# Reshaping an antibody against a HicB family antitoxin

Our target was a type II toxin-antitoxin system HicB family antitoxin from Aquincola, possibly just one domain of the protein.

The target sequence: MNYAVTVTSVPFVGFLSFCRDLPEVQAFASDAPQALRLAADQIARVLHEHRHQGRALPRPSPLQPGECWLAPSPD

The site combined strand residues, including Thr8, Ser9, Val10, Val13, Leu16, Phe18, Gln26 and Phe28, with the loop residues Pro11 and Phe12.

The starting antibody Fv: VH: EVQLVESGGGLVQPGGSLRLSCAASGFSIRPFYMHWVRQAPGKGLEWVASIFPFPGTTYYADSVKGRFTISADTSKNTAYLQMNSLRAEDTAVYYCARDLLRPDRLEPLFAYWGQGTLVTVSS VL: DIQMTQSPSSLSASVGDRVTITCRASQSISNELAWYQQKPGKAPKLLIYSASTLQSGVPSRFSGSRSGTDFTLTISSLQPEDFATYYCQQYWSPLLTFGQGTKVEIK

Predicted complex (target, then binder):
Amino acid sequence: MNYAVTVTSVPFVGFLSFCRDLPEVQAFASDAPQALRLAADQIARVLHEHRHQGRALPRPSPLQPGECWLAPSPD
Amino acid sequence: EVQLVESGGGLVQPGGSLRLSCAASGFSIRPFYMHWVRQAPGKGLEWVASIFPFPGTTYYADSVKGRFTISADTSKNTAYLQMNSLRAEDTAVYYCARDLLRPDRLEPLFAYWGQGTLVTVSS
Amino acid sequence: DIQMTQSPSSLSASVGDRVTITCRASQSISNELAWYQQKPGKAPKLLIYSASTLQSGVPSRFSGSRSGTDFTLTISSLQPEDFATYYCQQYWSPLLTFGQGTKVEIK
């Protein structure tokens, strides 16, 4: 299950990845590929925690302009 | 809707301290630059400090470096400006501001502003 | 620090006039320049960013341009609500700086 994410250039700092359907997923890195890898790891952790707690997984929202689909990192 | 509300201004003697707060609503401050900008009576705008709350990167104008500290408490969705060793020239209206989010980039400028809080440093 | 020199310091104009305000950077800042409008007793309002991009909700009579380190704000036909002070501001450096402002008054 893929979630819509943004990767935003943050001048003087680096790159921020963000998932609006899983707002606790925010990752910062010096380059965009690394910010996405960290976000994929965070998505996987969040979904694992939801399953462990018996909570429903949030449904992915449709893509908006500037977003891309991101799969959770494999185990 | 994005709202910023400053508080904590008032009258203080030279050498004194004051802490300003900027309570944000309608967005989480965590992924945005938050700024303080001041305007002395009858004068132009002067940038004071900026923070990117995650991972906590800060920048200061030379005129306040070492005396002022910008901080953020993301759990309270509030930015702060701790002002120490205040001087008469620090007298100004202090505005809190947020950057502009574009799809691919944050623009570290002042897209949203609070109403300002007055700080008066006088004997 | 990057100095922003605004001119003129003030001007008088009539409704319907074309108004031009200039701002010069002390070094290259690419297109990392914003323009603000401020009315007395109010917080500033963002008009233009990236030198020439209009902020959402800003009337199309406002425009911005760049030639090297010289930046221009133009109001094509001045309206009564446009009497205000205008500031440029660079964000090329994390040490953000404003021009000194230009007051636009009714003639």
């Amino acid at each position: 299950m893929n979630y819509a994410v943004t990767v935003t250039s943050v001048p003087f700092v680096g790159f921020l990845s963000f998932c609006r359907d899983l707002p606790e997923v925010q990752a910062f890195a010096s380059d965009a590929p690394q910010a996405l890898r960290l976000a994929a790891d965070q998505i996987a952790r969040v979904l694992h925690e939801h399953r462990h707690q018996g909570r429903a997984l949030p449904r992915p929202s449709p893509l908006q302009p500037g977003e891309c689909w991101l799969a959770p990192s494999p185990d | 809707e994005v709202q910023l509300v400053e508080s904590g201004g008032g009258l203080v003697q030279p050498g004194g301290s004051l802490r300003l707060s900027c309570a944000a609503s309608g967005f989480s401050i965590r992924p945005f630059y938050m700024h303080w900008v001041r305007q002395a009576p009858g004068k132009g705008l002067e940038w004071v400090a900026s923070i990117f709350p995650f991972p906590g990167t800060t920048y200061y104008a030379d005129s306040v470096k070492g005396r002022f500290t910008i901080s953020a408490d993301t759990s309270k969705n509030t930015a702060y400006l701790q002002m120490n060793s205040l001087r008469a020239e620090d007298t100004a209206v202090y505005y809190c501001a947020r950057d502009l989010l574009r799809p691919d980039r944050l623009e570290p400028l002042f897209a949203y502003w609070g109403q300002g809080t007055l700080v008066t440093v006088s004997s | 620090d990057i100095q922003m020199t605004q001119s003129p310091s003030s001007l008088s104009a009539s409704v319907g006039d074309r108004v031009t305000i200039t701002c010069r950077a002390s070094q290259s800042i690419s297109n990392e320049l914003a323009w603000y409008q401020q009315k007395p007793g109010k917080a500033p309002k963002l008009l233009i960013y990236s030198a020439s991009t209009l902020q959402s909700g800003v009337p199309s009579r406002f425009s911005g341009s760049r030639s090297g380190t010289d930046f221009t704000l133009t109001i094509s036909s001045l309206q009564p609500e446009d009497f205000a002070t205008y500031y440029c501001q660079q964000y090329w450096s994390p040490l953000l700086t404003f021009g000194q402002g230009t007051k636009v008054e009714i003639k």

I'll mark antibody residues HC or LC, for heavy or light chain, numbered sequentially along each; unmarked residues belong to the target. Every structure and binding change here was computed, and none was measured. Each round built on the best design so far, which I'll call the reference.

At the outset, HC CDR3 made backbone hydrogen bonds with Ser9, HC Tyr33 and HC Phe52 lay against Val10, and HC Pro108 and LC Pro94 met Phe12.

## HC Arg30Phe + HC Pro31Glu + LC Tyr91Leu

Engineered into the reference, these changes were predicted to loosen binding sharply. HC Arg30 had hydrogen-bonded to Gln26, while HC Pro31 grazed Leu16 and LC Tyr91 grazed Phe12. Phenylalanine cannot make that bond, and glutamate near a leucine may have been unwelcome, but the variant had no reliable pose to inspect.

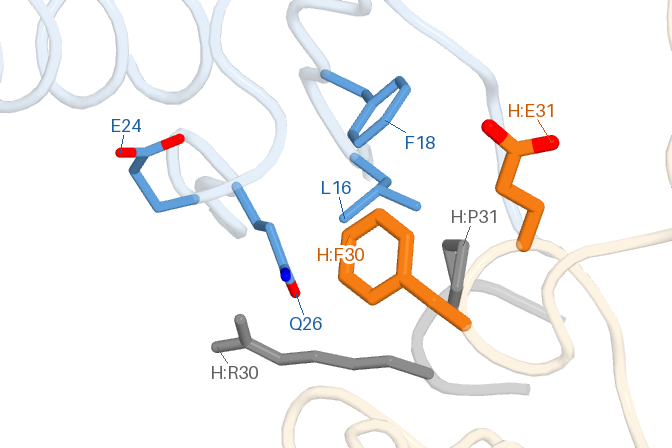
HC Arg30Phe and HC Pro31Glu beside Leu16, Phe18 and Gln26, with old side chains gray, new ones orange and target residues blue. Throughout, dashed lines are the polar contacts of just the one model drawn; only those that persist from model to model count as bonds in the text.

## HC Arg30Leu + HC Tyr59Trp + HC Pro108Ser

Scoring placed this trio below the reference in predicted binding. It altered three contacts at once: HC Arg30's hydrogen bond to Gln26, HC Tyr59's to the Phe12 backbone, and HC Pro108's packing against Pro11 and Phe12. The new pose was uncertain, so I couldn't say which mattered most.

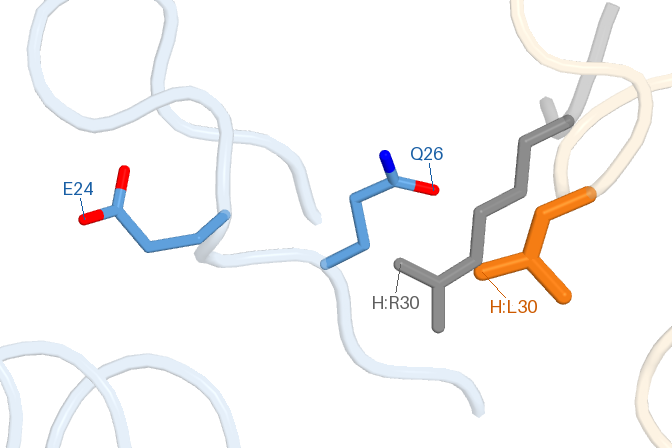
HC Arg30Leu near Glu24 and Gln26.

## HC Asp104Ala + HC Leu106Thr

In this double variant, the modelled interaction was roughly preserved, and the reference stayed. Both positions kept their hydrogen bonds to Ser9, which run backbone to backbone and need no particular side chain. HC Thr106 gave up the leucine's packing on Thr8 and Val10, perhaps offset by a new contact between HC Pro55 and Val13.

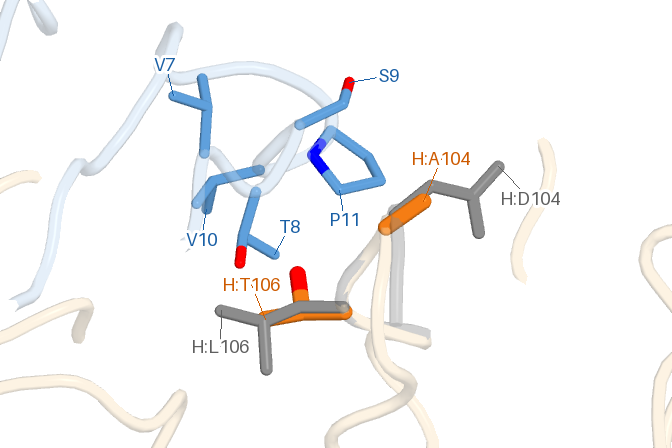
HC Leu106Thr and HC Asp104Ala along Thr8, Ser9 and Val10.

## HC Tyr33Lys + HC Phe54Tyr

According to the model, this pair appeared to compromise binding severely. HC Tyr33 had covered Val10 and hydrogen-bonded to the Pro11 backbone; HC Phe54 had only brushed Gln26 and Phe28. No dependable pose emerged, though trading a ring for a charge beside a valine seemed the likelier problem.

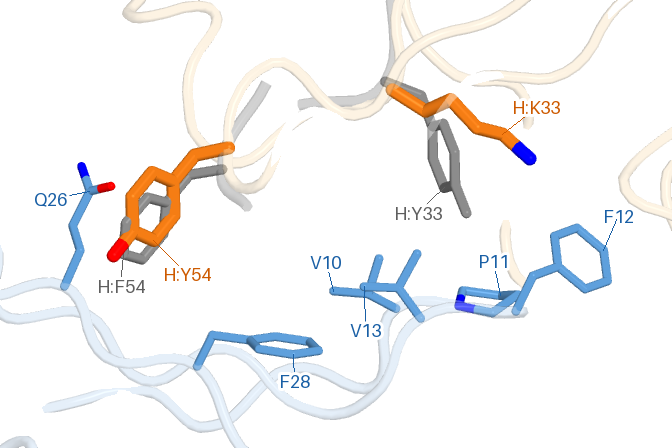
HC Phe54Tyr and HC Tyr33Lys, overlaid on the earlier pose, with Val10, Pro11, Gln26 and Phe28.

## HC Arg30Trp + LC Trp92Tyr

With these two changes, predicted binding was enhanced, and we had a new reference. Where HC Arg30 had engaged only Gln26, the tryptophan spread across Leu16, Phe18, Gln26 and Phe28. HC Pro31 also reached Phe18, and HC Phe52 reached Leu16 and Phe28.

Covering that largely hydrophobic patch apparently outweighed losing the hydrogen bonds from HC Arg30 and HC Tyr59, along with HC Arg105's packing on Ser9. LC position 92 merely skimmed Phe12 before and after, so I suspected the new tryptophan, though it wasn't tested alone.

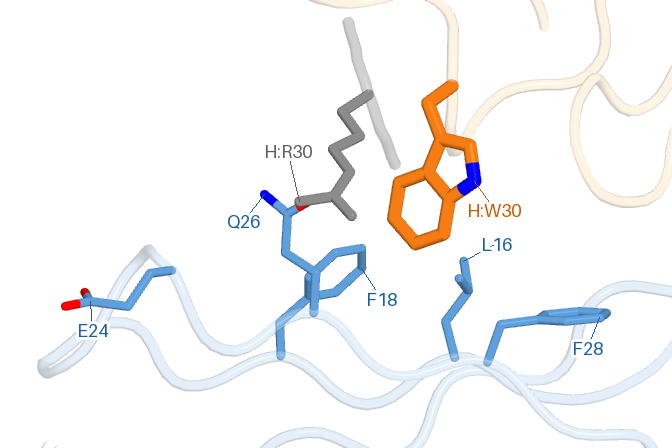
HC Arg30Trp with Leu16, Phe18, Gln26 and Phe28.

## HC Trp30Arg + HC Phe32Tyr

Introduced into the new reference, this pair loosened predicted binding. The returning arginine hardly reached Gln26, and the contacts of HC Pro31 with Phe18 and HC Phe52 with Leu16 disappeared, although HC Tyr59 recovered its hydrogen bond. HC position 32 made no steady contact either way, which again pointed to the tryptophan's broad ring.

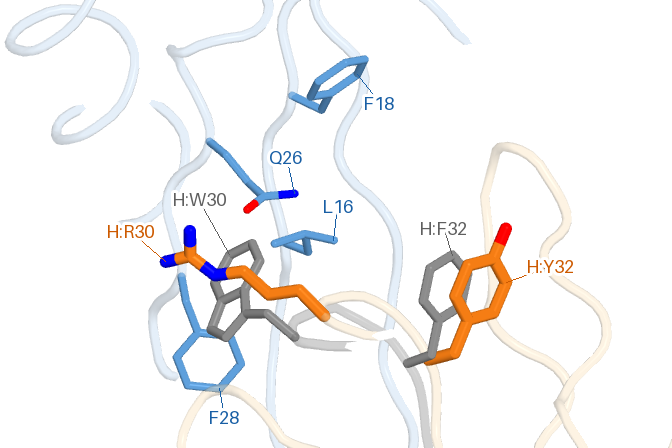
HC Trp30Arg and HC Phe32Tyr, shown with Leu16, Phe18, Gln26 and Phe28.

## HC Pro55Val + HC Leu101Arg + HC Leu106Ile

The calculation put this variant above the reference, and all three changes were carried forward. HC Val55 kept the proline's contact with Phe28 and added Val13, a natural partner for a small hydrophobic side chain. HC Arg101, like the leucine before it, only grazed Thr8, and HC Ile106 retained the Ser9 bond and Val10 packing.

Nearby, HC Phe54 settled against Leu16 and Gln26, and HC Arg105 returned to Ser9, while HC Pro31 left Phe18 and HC Phe52 left Val13 and Leu16. The predicted gain may have come from this wider repacking.

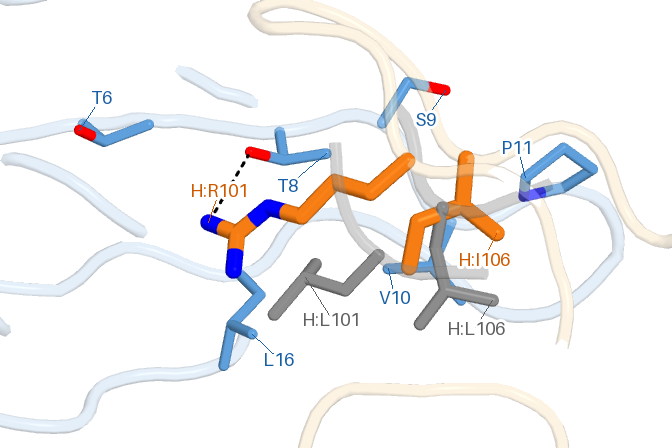
HC Leu106Ile and HC Leu101Arg with Thr8, Ser9 and Val10.

## HC Pro108Glu + LC Tyr92Met + LC Pro94Met

In this variant, the computed interaction was greatly weakened. All three original residues had bordered Phe12: the prolines packed against it, HC Pro108 also met Pro11, and LC Tyr92 touched it lightly. Prolines offer both nonpolar surface and loop rigidity, and either might have been missed, but the model could not place the variant with confidence.

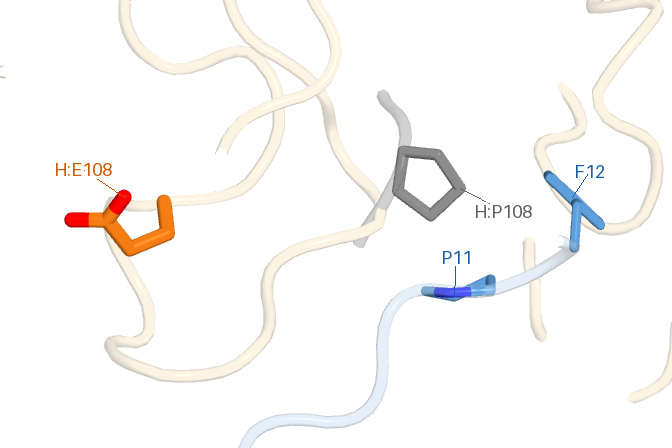
HC Pro108Glu, superimposed on the earlier pose, beside Pro11 and Phe12.

## HC Trp30Glu + HC Tyr59Ser + LC Tyr92Trp

These changes appeared to cost a great deal of predicted binding. HC Trp30 had rested on Leu16 and Gln26, with both tyrosines at the fringe of Phe12. Glutamate would be a poor cover for a leucine, though with no settled pose that remained an inference.

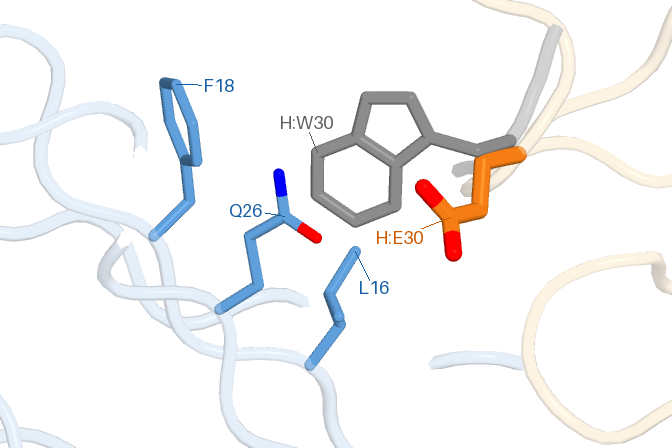
HC Trp30Glu, laid onto the earlier pose, with Leu16, Phe18 and Gln26.

## HC Trp30Leu + HC Tyr33Gln

For this double mutant, predicted binding was much diminished. HC Leu30 lost Leu16 and scarcely met Gln26, suggesting that hydrophobicity without reach was not enough. HC Gln33 only skimmed Val10 and Pro11, where tyrosine had packed and hydrogen-bonded, and HC Thr57 slipped off Val13.

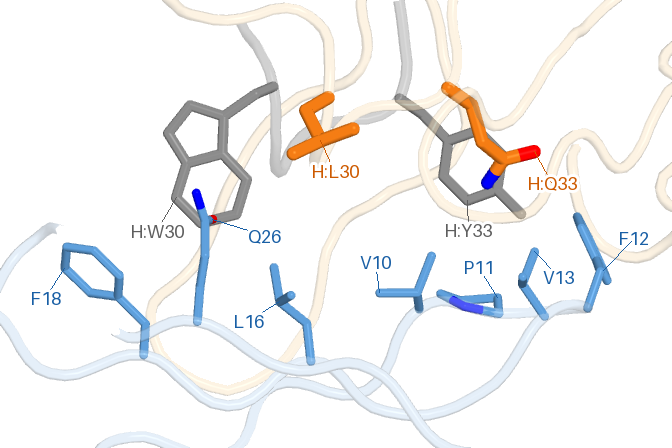
HC Tyr33Gln and HC Trp30Leu with Val10, Pro11, Leu16 and Gln26.

## HC Tyr33Phe + HC Phe52Glu + LC Pro94Gly

Built into the reference, these changes were predicted to loosen binding drastically, and the pose was unresolved. HC position 33 lost the hydroxyl that had bonded to Pro11, glutamate replaced a ring lying on Val10 and Phe28, and glycine removed a side chain that had met Phe12. Burying a charge is costly, but I couldn't separate the three effects.

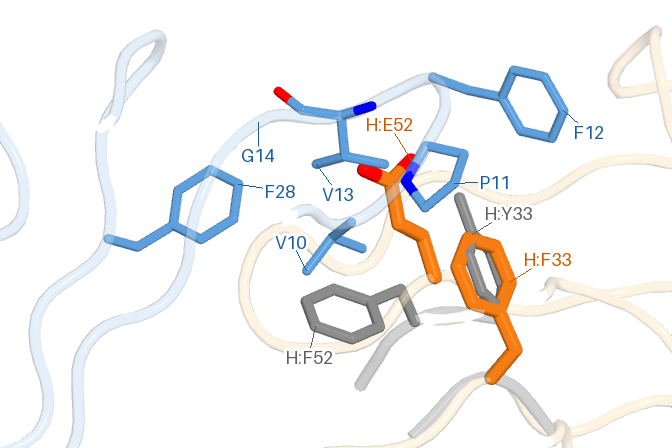
HC Tyr33Phe and HC Phe52Glu, overlaid on the earlier pose, with Val10, Pro11 and Phe28.

## HC Trp30Phe + HC Pro31Phe + LC Tyr92Trp

Modelled binding for this set fell below the reference. HC Phe31 found Phe18 and Gln26, where proline had only brushed Leu16. But HC Phe30 held none of the tryptophan's contacts steadily, HC Phe52 lost Phe28, and LC position 92 stayed marginal. A ring next door apparently could not stand in for HC Trp30.

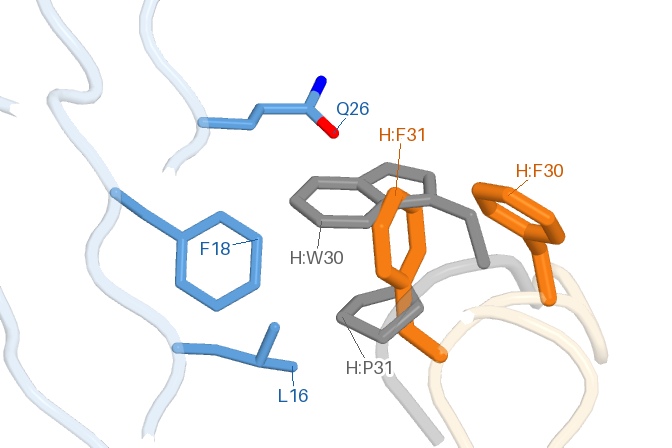
HC Trp30Phe and HC Pro31Phe with Leu16, Phe18 and Gln26.

## HC Tyr33Asp + HC Ile106Pro + LC Tyr91Trp

In this triple variant, the predicted interaction was severely weakened, with no trustworthy pose. Aspartate put a charge where a ring had covered Val10. Proline has no backbone NH, so it may have disturbed the pairing of HC position 106 with Ser9. LC Tyr91 had been peripheral to Phe12, and its role was unclear.

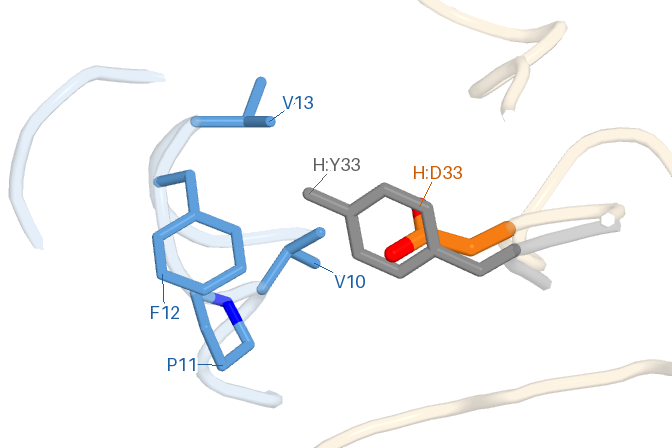
HC Tyr33Asp, superimposed on the earlier pose, with Val10, Pro11, Phe12 and Val13.

## HC Phe32Tyr + HC Tyr33Phe + HC Ile106Leu

In the model, this combination appeared to boost binding, and it became the reference. HC Phe33 surrendered the hydrogen bond to Pro11 but packed against both Val10 and Val13. HC Leu106 added Thr8 while keeping Val10 and the Ser9 bond, and HC Tyr32 still made no steady contact.

Better nonpolar packing was the plausible reason. Notice that HC Tyr33Phe had also been part of an earlier large loss, which now looked more attributable to its companions.

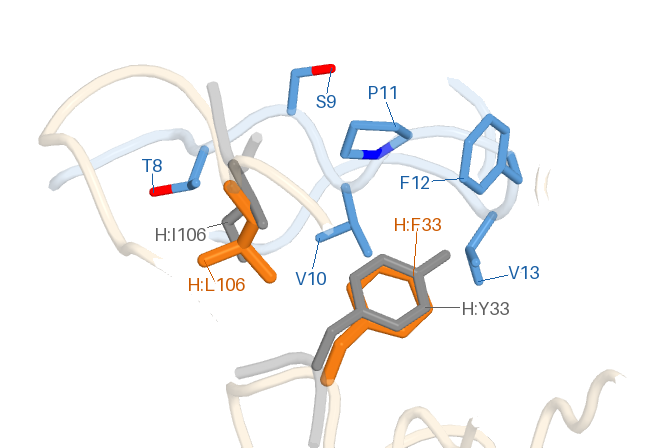
HC Ile106Leu and HC Tyr33Phe with Thr8, Ser9, Val10 and Val13.

## HC Trp30Arg + HC Phe54Met + LC Glu32Asp

With these changes, expected binding was diminished. HC Arg30 hydrogen-bonded to Gln26 but abandoned Leu16 and Phe18. HC Met54 kept the phenylalanine's partners, Leu16, Gln26 and Phe28, and LC position 32 had no steady contact either way. HC Phe52 gained Val13 as HC Thr57 lost it, and HC Arg101 lost a hydrogen bond to Thr8. Once more, arginine seemed a poor exchange for tryptophan.

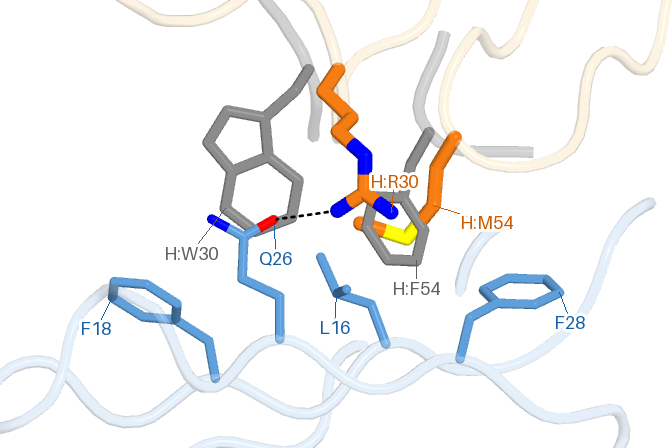
HC Phe54Met and HC Trp30Arg with Leu16, Phe18, Gln26 and Phe28.

## HC Phe52Met + LC Ser93Pro

Added to the reference, this pair loosened predicted binding dramatically and left the pose in doubt. HC Phe52 had bridged Val10 and Phe28, which flexible methionine might do less well. Alternatively, proline could have distorted the light-chain loop, where LC Ser93 lay at the edge of Phe12.

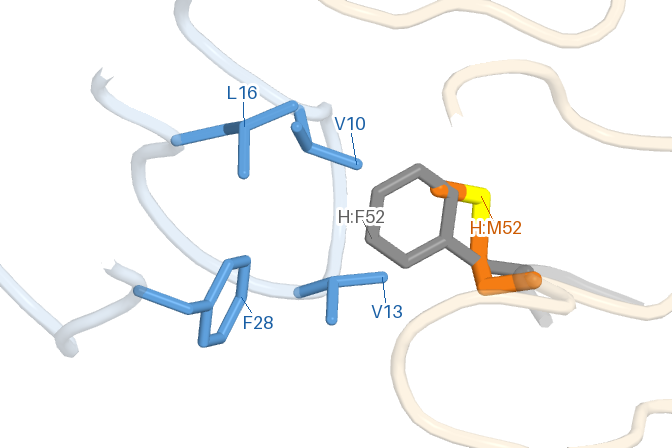
HC Phe52Met, laid onto the earlier pose, with Val10, Val13, Leu16 and Phe28.

## HC Phe33Asn + HC Phe54Ile + LC Pro94Asn

The prediction placed this variant far below the reference. Polar asparagines replaced the residues covering Val10, Val13 and Phe12, and isoleucine replaced a ring spanning Leu16, Gln26 and Phe28. Lost hydrophobic coverage was a reasonable guess, but no convincing pose was available to check it.

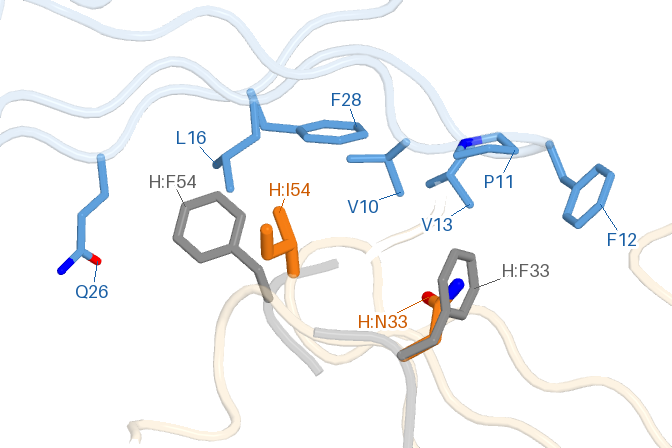
HC Phe54Ile and HC Phe33Asn, overlaid on the earlier pose, with Val10, Val13, Leu16 and Phe28.

## HC Phe54Arg + HC Val55Gln + HC Leu106Pro

Here the modelled interaction was greatly weakened, and the binding arrangement was uncertain. Charged and polar side chains replaced two hydrophobic ones that had shared Phe28 and reached Leu16 and Val13. Proline at HC position 106 also threatened the Ser9 pairing and the packing on Thr8 and Val10.

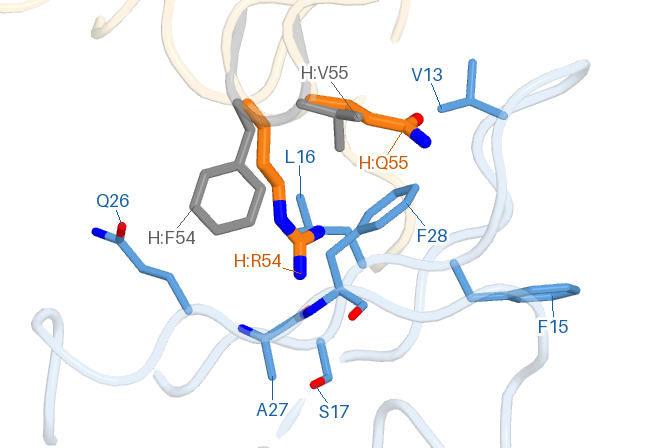
HC Phe54Arg and HC Val55Gln, superimposed on the earlier pose, with Val13, Leu16, Gln26 and Phe28.

## What this target wanted

The best design carried HC Arg30Trp + HC Phe32Tyr + HC Tyr33Phe + HC Pro55Val + HC Leu101Arg + LC Trp92Tyr. It was predicted to bind far better than the start, with a confidently modelled interface.

Its sequence: VH: EVQLVESGGGLVQPGGSLRLSCAASGFSIWPYFMHWVRQAPGKGLEWVASIFPFVGTTYYADSVKGRFTISADTSKNTAYLQMNSLRAEDTAVYYCARDLRRPDRLEPLFAYWGQGTLVTVSS VL: DIQMTQSPSSLSASVGDRVTITCRASQSISNELAWYQQKPGKAPKLLIYSASTLQSGVPSRFSGSRSGTDFTLTISSLQPEDFATYYCQQYYSPLLTFGQGTKVEIK

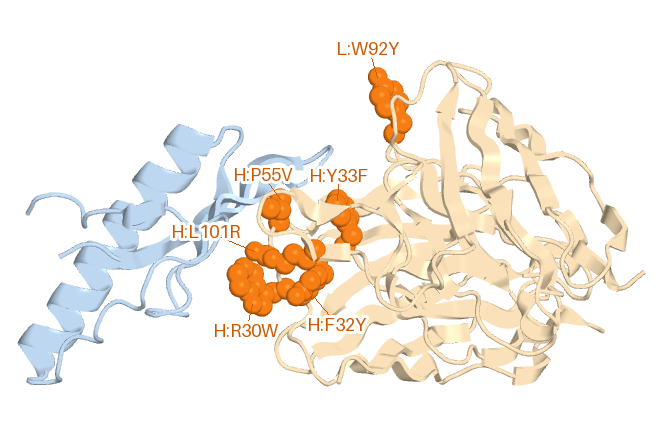
The final complex, with the target pale blue, the antibody pale orange and side chains that differ from the start as orange spheres.

So what did the predictions favor? Chiefly, broad hydrophobic coverage: tryptophan at HC 30 over Leu16, Phe18 and Gln26, phenylalanine at HC 33 over Val10 and Val13, and HC Phe52, HC Phe54 and HC Val55 around Phe28. HC Pro108 and LC Pro94 flanked Phe12, while HC Tyr59 bonded to its backbone.

Along the strand, they favored backbone pairing of HC 104 and HC 106 with Ser9, which tolerated some side-chain variety. Leucine at HC 106 added packing, and HC Arg101 and the HC Pro103 backbone hydrogen-bonded to Thr8.

The things to avoid, with the caution that changes always came in groups, were smaller or charged residues at HC 30, charged or strongly polar ones at HC 33, 52, 54 and 55, proline at HC 106, and loss of the prolines beside Phe12.